The starting design is a nanobody that sits against a LytR/AlgR family response regulator transcription factor from Flavihumibacter, possibly represented here by a single domain.

Target sequence: MKELVFRTAGKWELVLQEEIQYIESCNKLSKVVTVHREYLLSTPLQVLADHLPPDLFIKVHRSFIVSKLHIRGISKGSVLVADKELPISRLGRSELKQKCRMFV

Starting nanobody: DVQLVESGGGLVHPGGSLRLSCAASGRTSSISKMGWFRQAPGKDREFVAAILWATGKTYYADSVQGRFTISRDNDKNSVYLQMNSLKPEDTAVYYCAASVLINDELTPEDYQYWGRGTQVTVSS

Numbering runs sequentially along each chain, without an antibody scheme. The binder's CDR3 loop lies across the target's strand residues Leu4, Val5, Phe6 and Trp12 and reaches the helix spanning Val47 to His51. CDR2 meets the end of that helix at Asp50 and His51, while the CDR1 backbone hydrogen-bonds to target Lys2. All structures and binding outcomes here come from computation, not measurement. Each variant makes one substitution in the reference, the best binder design so far.

## Threonine at 102

The first variant puts threonine in place of Ile102, which rests against target Leu4, Phe6, Leu48 and His51. Predicted binding is about the same. Threonine keeps the Phe6 and His51 contacts and forms hydrogen bonds with the backbone of target Val5, which may offset the lost hydrophobic packing. The starting design remains the reference.

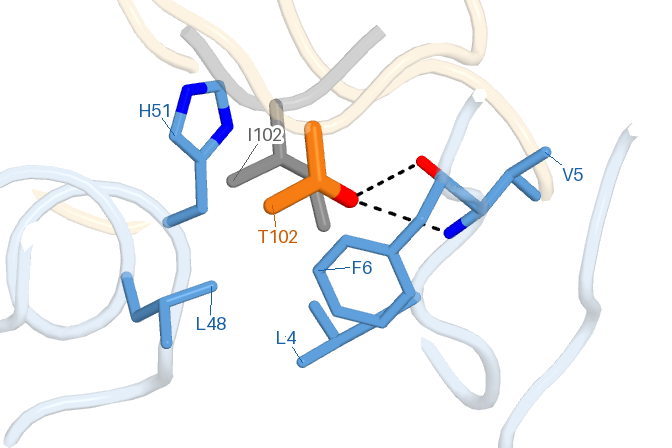
Threonine (orange) in place of Ile102 (gray), with target Leu4, Val5, Phe6, Leu48 and His51 in blue. Only one of the repeated predictions is pictured each time, with dashes for its possible hydrogen bonds; some don't hold up in repeat predictions, and the text doesn't count them.

## Alanine at 104

Asp104 of CDR3 leans on target Val47. With alanine in its place, the modelled interaction is essentially unchanged, and aspartate stays. Alanine also touches Val47, suggesting that this nonpolar contact has no need of a carboxylate.

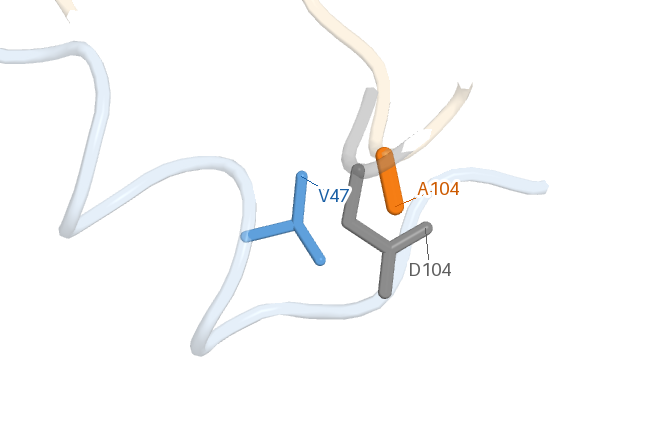
Alanine in place of Asp104, beside target Val47.

## Tyrosine at 55

Tyrosine goes in place of Thr55, a CDR2 residue that lies against target Asp50 and hydrogen-bonds to its backbone. The variant is predicted to bind far more weakly and is dropped. Its placement is too uncertain to read contacts from, but a large ring probably cannot put its hydroxyl where threonine does.

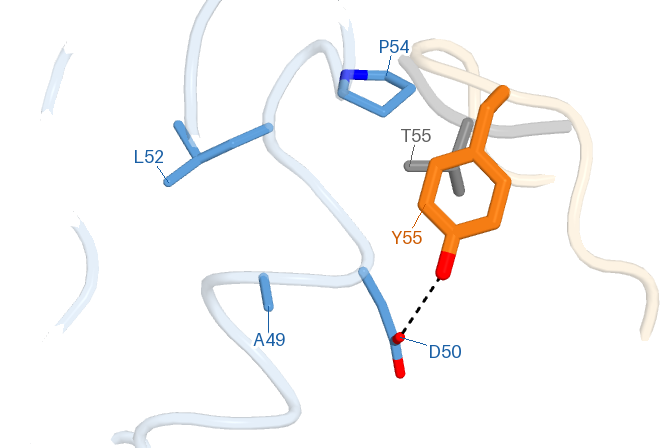
Tyrosine in place of Thr55, with target Ala49, Asp50, Leu52 and Pro54.

## Leucine at 31

In CDR1, leucine stands in place of Ile31, whose backbone bonds to target Lys2. The two designs come out level in the prediction, so the reference holds. Leucine makes no consistent target contact, which suggests that the original bond contributes little.

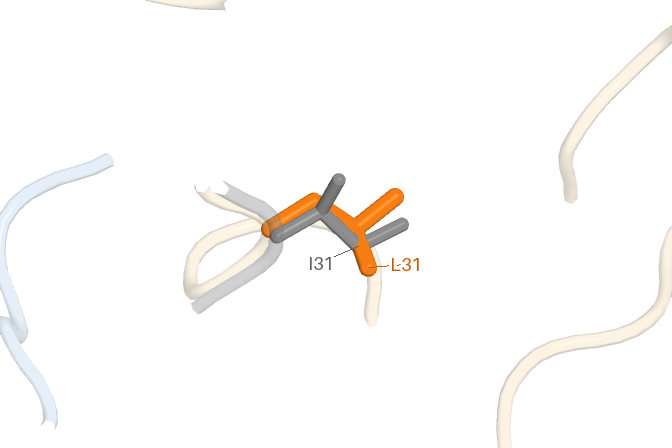
Leucine in place of Ile31, with no target residue near enough to draw.

## Aspartate at 103

Asn103 of CDR3 makes a backbone hydrogen bond to target His51. Aspartate in its place is expected to help. The new carboxylate forms a salt bridge with target Arg7, as binder Asp110 now does too, while binder Ile102 leaves target Leu48. Pairing acids with the arginine's positive charge is the likely gain, and this variant becomes the reference.

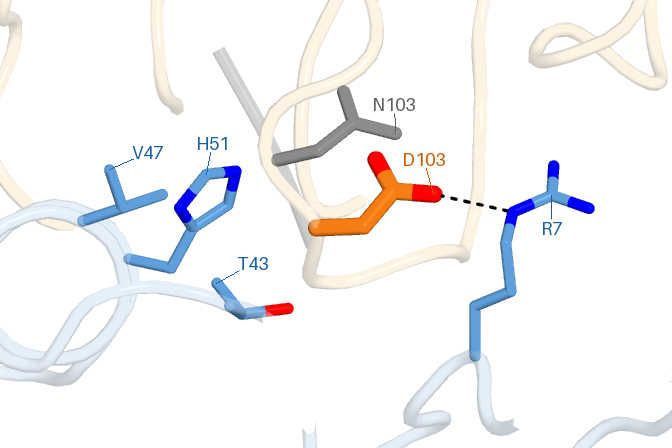
Aspartate in place of Asn103, with target Arg7, Thr43, Val47 and His51.

## Arginine at 52

This variant has arginine in place of the binder's Leu52, which touches target Asp50 and His51. It comes out far behind in the prediction, with no reliable bound arrangement, and is set aside. Although the target's aspartate might seem a natural partner, a long, charged side chain may be hard to accommodate at this packing position.

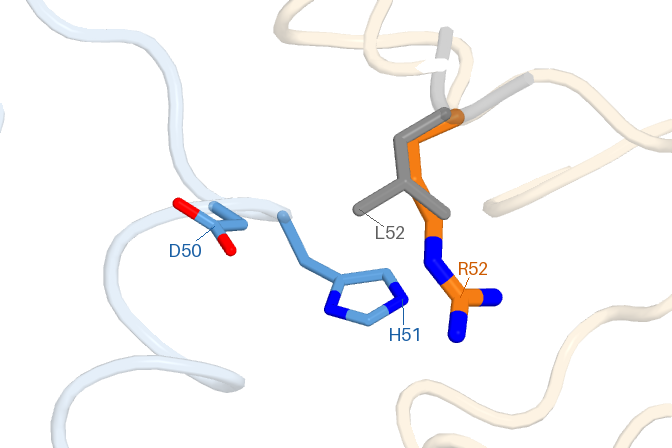
Arginine in place of binder Leu52, beside target Asp50 and His51.

## Phenylalanine at 52

Phenylalanine in place of the same leucine brings a ring to its contact with target Asp50 and His51. The prediction hardly moves, and the substitution is not kept. The ring touches both residues and binder Lys33 gains contact with His51, but binder Lys57 loses its salt bridge to Asp50. These changes may roughly cancel.

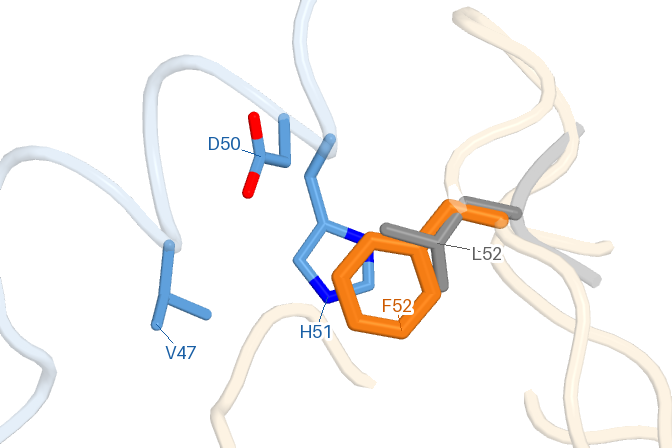
Phenylalanine in place of binder Leu52, with target Val47, Asp50 and His51.

## Glutamate at 103

Glutamate in place of Asp103 lengthens the side chain that pairs with target Arg7. The modelled interaction gets weaker, so aspartate is retained. Glutamate loses the bridge and only grazes target His51, and a new bridge from binder Arg27 to target Glu3 does not make up the difference. The charge apparently needs to sit at aspartate's shorter reach.

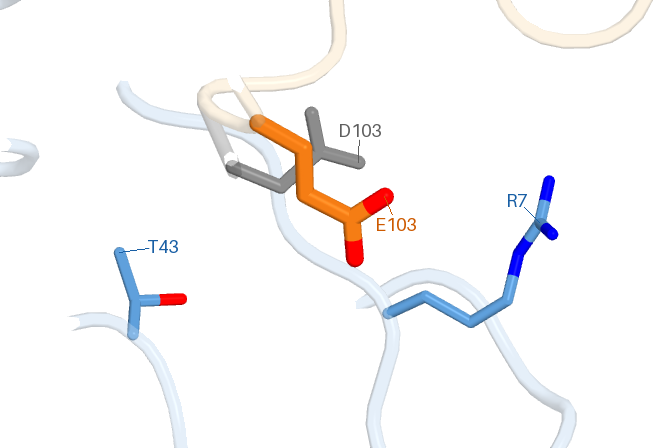
Glutamate in place of Asp103, with target Arg7 and Thr43.

## Aspartate at 55

Here aspartate is in place of Thr55, the hydrogen-bond partner of the target's Asp50 backbone. The substitution is expected to hurt badly and is discarded. No dependable complex emerges, but a carboxylate cannot donate a hydrogen bond as a hydroxyl can, and Asp50 may repel it.

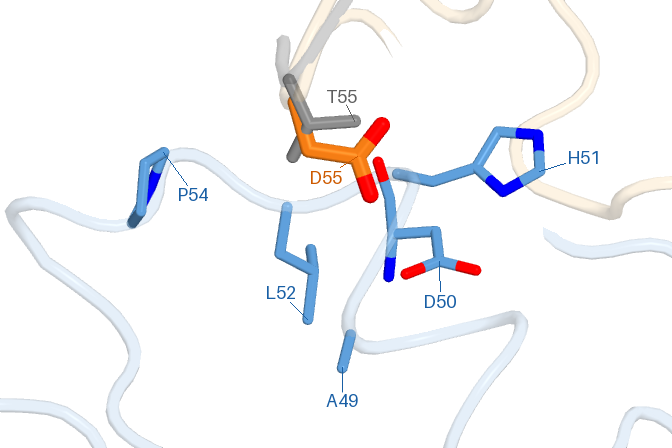
Aspartate in place of Thr55, overlaid on the reference pose with target Ala49, Asp50, His51, Leu52 and Pro54.

## Valine at 52

Valine in place of binder Leu52 shortens the side chain lying against target Asp50 and His51. This variant is predicted to bind more tightly and takes over as the reference. Valine keeps only the His51 contact, but binder Thr55 now also touches target His51 and Pro54, and binder Tyr59 hydrogen-bonds to His51. Some packing is lost elsewhere, including that of binder Ile102 on His51. The smaller residue plausibly lets CDR2 settle more closely around the end of the helix.

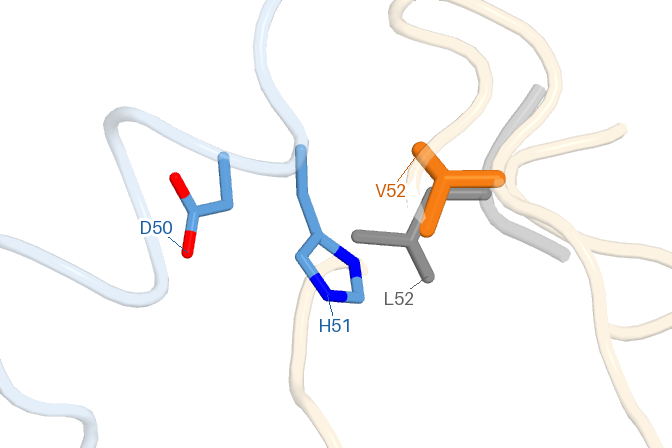
Valine in place of binder Leu52, beside target Asp50 and His51.

## Isoleucine at 55

Thr55 now nestles among target Asp50, His51 and Pro54, still bonded to the Asp50 backbone. With isoleucine in its place, the modelled interaction gets much weaker and the binder's position becomes uncertain. Isoleucine shares threonine's branching but is larger and lacks the hydroxyl, so crowding or the missing bond could be responsible. Threonine stays.

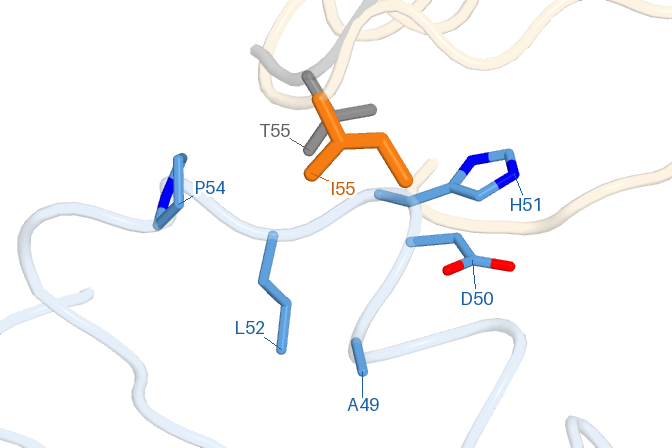
Isoleucine in place of Thr55, overlaid on the reference pose with target Ala49, Asp50, His51, Leu52 and Pro54.

## Phenylalanine at 111

Phenylalanine in place of Tyr111 removes a hydroxyl from a CDR3 residue that has no persistent contact with the target. The variant comes out ahead in the prediction and is carried forward as the reference. Phenylalanine has no steady partner on the target either, so the contacts do not explain the gain.

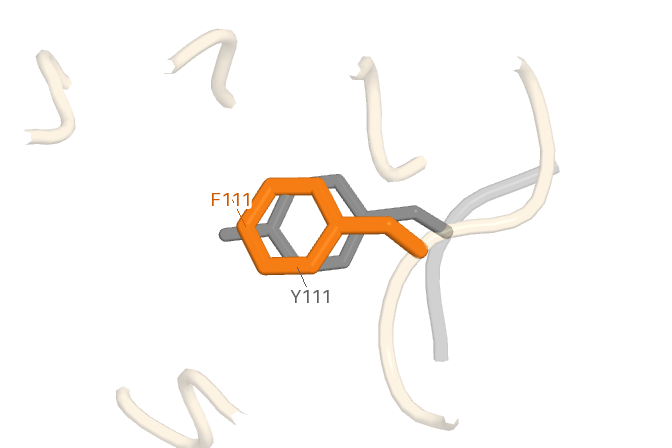
Phenylalanine in place of Tyr111, with no target residue near enough to draw.

## Tryptophan at 101

Leu101 of CDR3 sits against target Val5, Arg7 and Trp12. Tryptophan in its place is predicted to weaken binding sharply and is not adopted. The indole touches the same residues, but binder Gln112 loses contact with Trp12. The added bulk may disturb neighbouring packing without finding new partners.

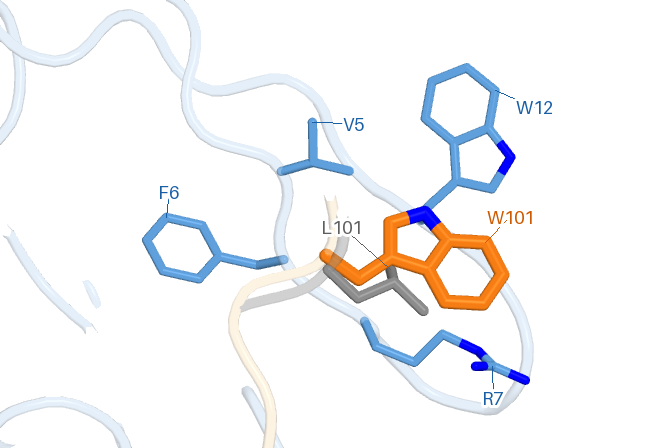
Tryptophan in place of Leu101, with target Val5, Phe6, Arg7 and Trp12.

## Serine at 103

Serine goes in place of Asp103, which in this reference both bridges to target Arg7 and makes a backbone bond to target His51. The prediction puts the variant behind, leaving the reference as it is. Serine preserves only the backbone bond. Binder Glu105 pairs with Arg7 instead, but seems an incomplete replacement for a charge at 103.

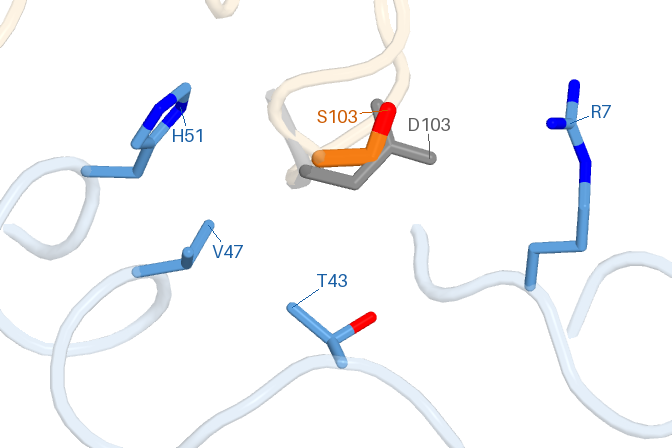
Serine in place of Asp103, with target Arg7, Thr43, Val47 and His51.

## Isoleucine at 55, with Phe111

Isoleucine in place of Thr55 recurs in the reference carrying Phe111, where threonine still bonds to target Asp50 and touches His51 and Pro54. Predicted binding is again far weaker, with no trustworthy pose, and threonine is kept. The apparent need for a small hydrogen-bond donor survives the change in CDR3.

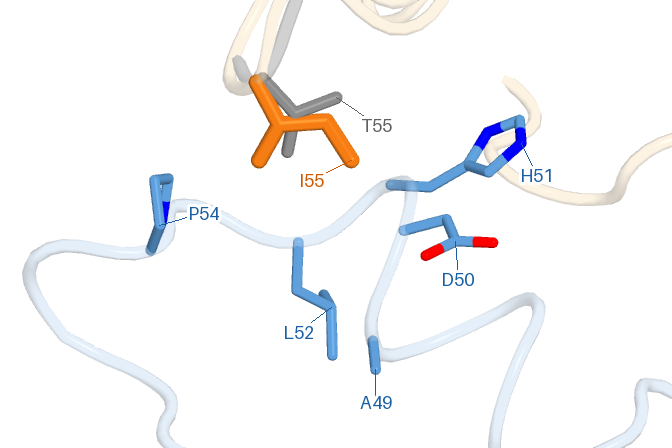
Isoleucine in place of Thr55, overlaid on the reference pose near target Asp50, His51 and Pro54.

## Glutamate at 59

Tyr59 of CDR2 both rests on target His51 and hydrogen-bonds to it. Glutamate in its place is expected to hurt, and the reference stands. Glutamate finds no stable contact, probably because it lacks tyrosine's reach and flat packing surface.

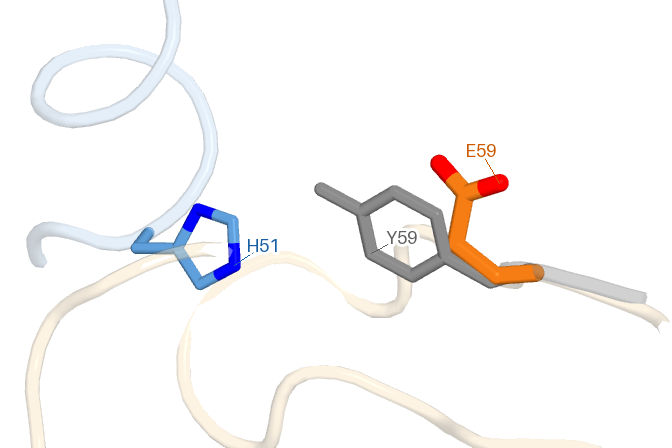
Glutamate in place of Tyr59, with target His51.

## Histidine at 59

Histidine in place of Tyr59 exchanges that partner of target His51 for a smaller polar ring. The variant is predicted to bind more weakly and is passed over. Histidine does not hold a contact with the target, and although binder Ser32 and Asp104 gain bonds to His51, binder Ala54 and Thr55 lose packing. The shorter ring seems unable to span the gap.

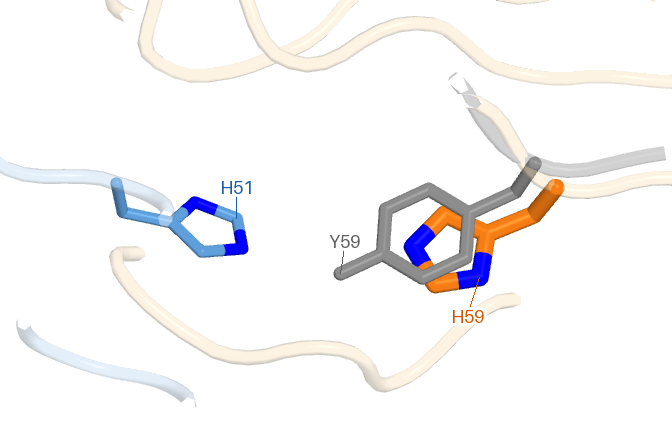
Histidine in place of Tyr59, with target His51.

## Phenylalanine at 59

Phenylalanine in place of Tyr59 keeps the ring but removes the hydroxyl that bonds to target His51. The modelled interaction weakens, so tyrosine remains. The ring now only brushes His51, and new contacts to that residue from binder Ile102 and Asp104 do not compensate. The hydroxyl's bond probably also holds the ring in position.

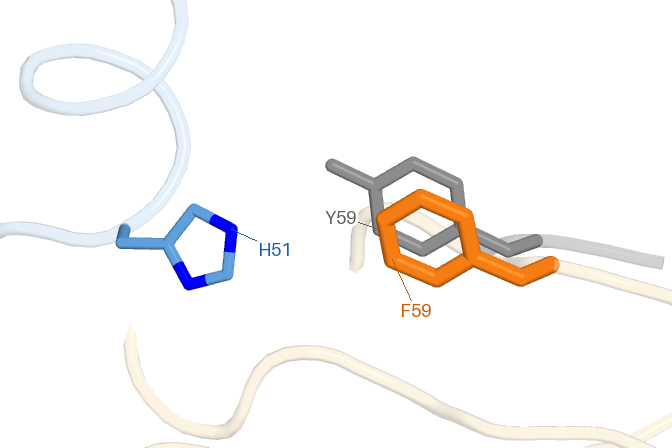
Phenylalanine in place of Tyr59, with target His51.

## The resulting design

The best design overall has valine in place of Leu52, aspartate in place of Asn103 and phenylalanine in place of Tyr111. It comes out far ahead of the start in the prediction, and its interface is modelled with confidence.

Final nanobody: DVQLVESGGGLVHPGGSLRLSCAASGRTSSISKMGWFRQAPGKDREFVAAIVWATGKTYYADSVQGRFTISRDNDKNSVYLQMNSLKPEDTAVYYCAASVLIDDELTPEDFQYWGRGTQVTVSS

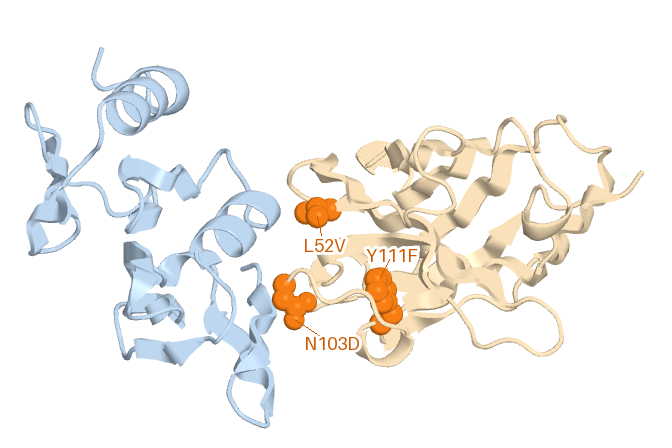
The whole final complex, with the target pale blue, the binder pale orange and the side chains that differ from the start as orange spheres.

## What the target asks of a binder

Around the target's Asp50 and His51, the predictions favor a closely fitted CDR2: compact valine at 52, threonine at 55 to bond to the backbone, and tyrosine at 59 with both ring and hydroxyl. Binder Lys57 adds a salt bridge to Asp50. Along the target's strands, the favored design has Val100 and Leu101 against target Val5 and Trp12, Ile102 against target Phe6, and a short acid at 103 that joins Asp110 at target Arg7. Phenylalanine is preferred to tyrosine at binder position 111, for no evident structural reason.

Binder positions 31, 102 and 104 each tolerate the one substitution tried. The predictions weigh against glutamate or serine at 103 and against glutamate, histidine or phenylalanine at 59. They weigh most heavily against arginine at 52, tryptophan at 101, and a larger or acidic residue in place of Thr55.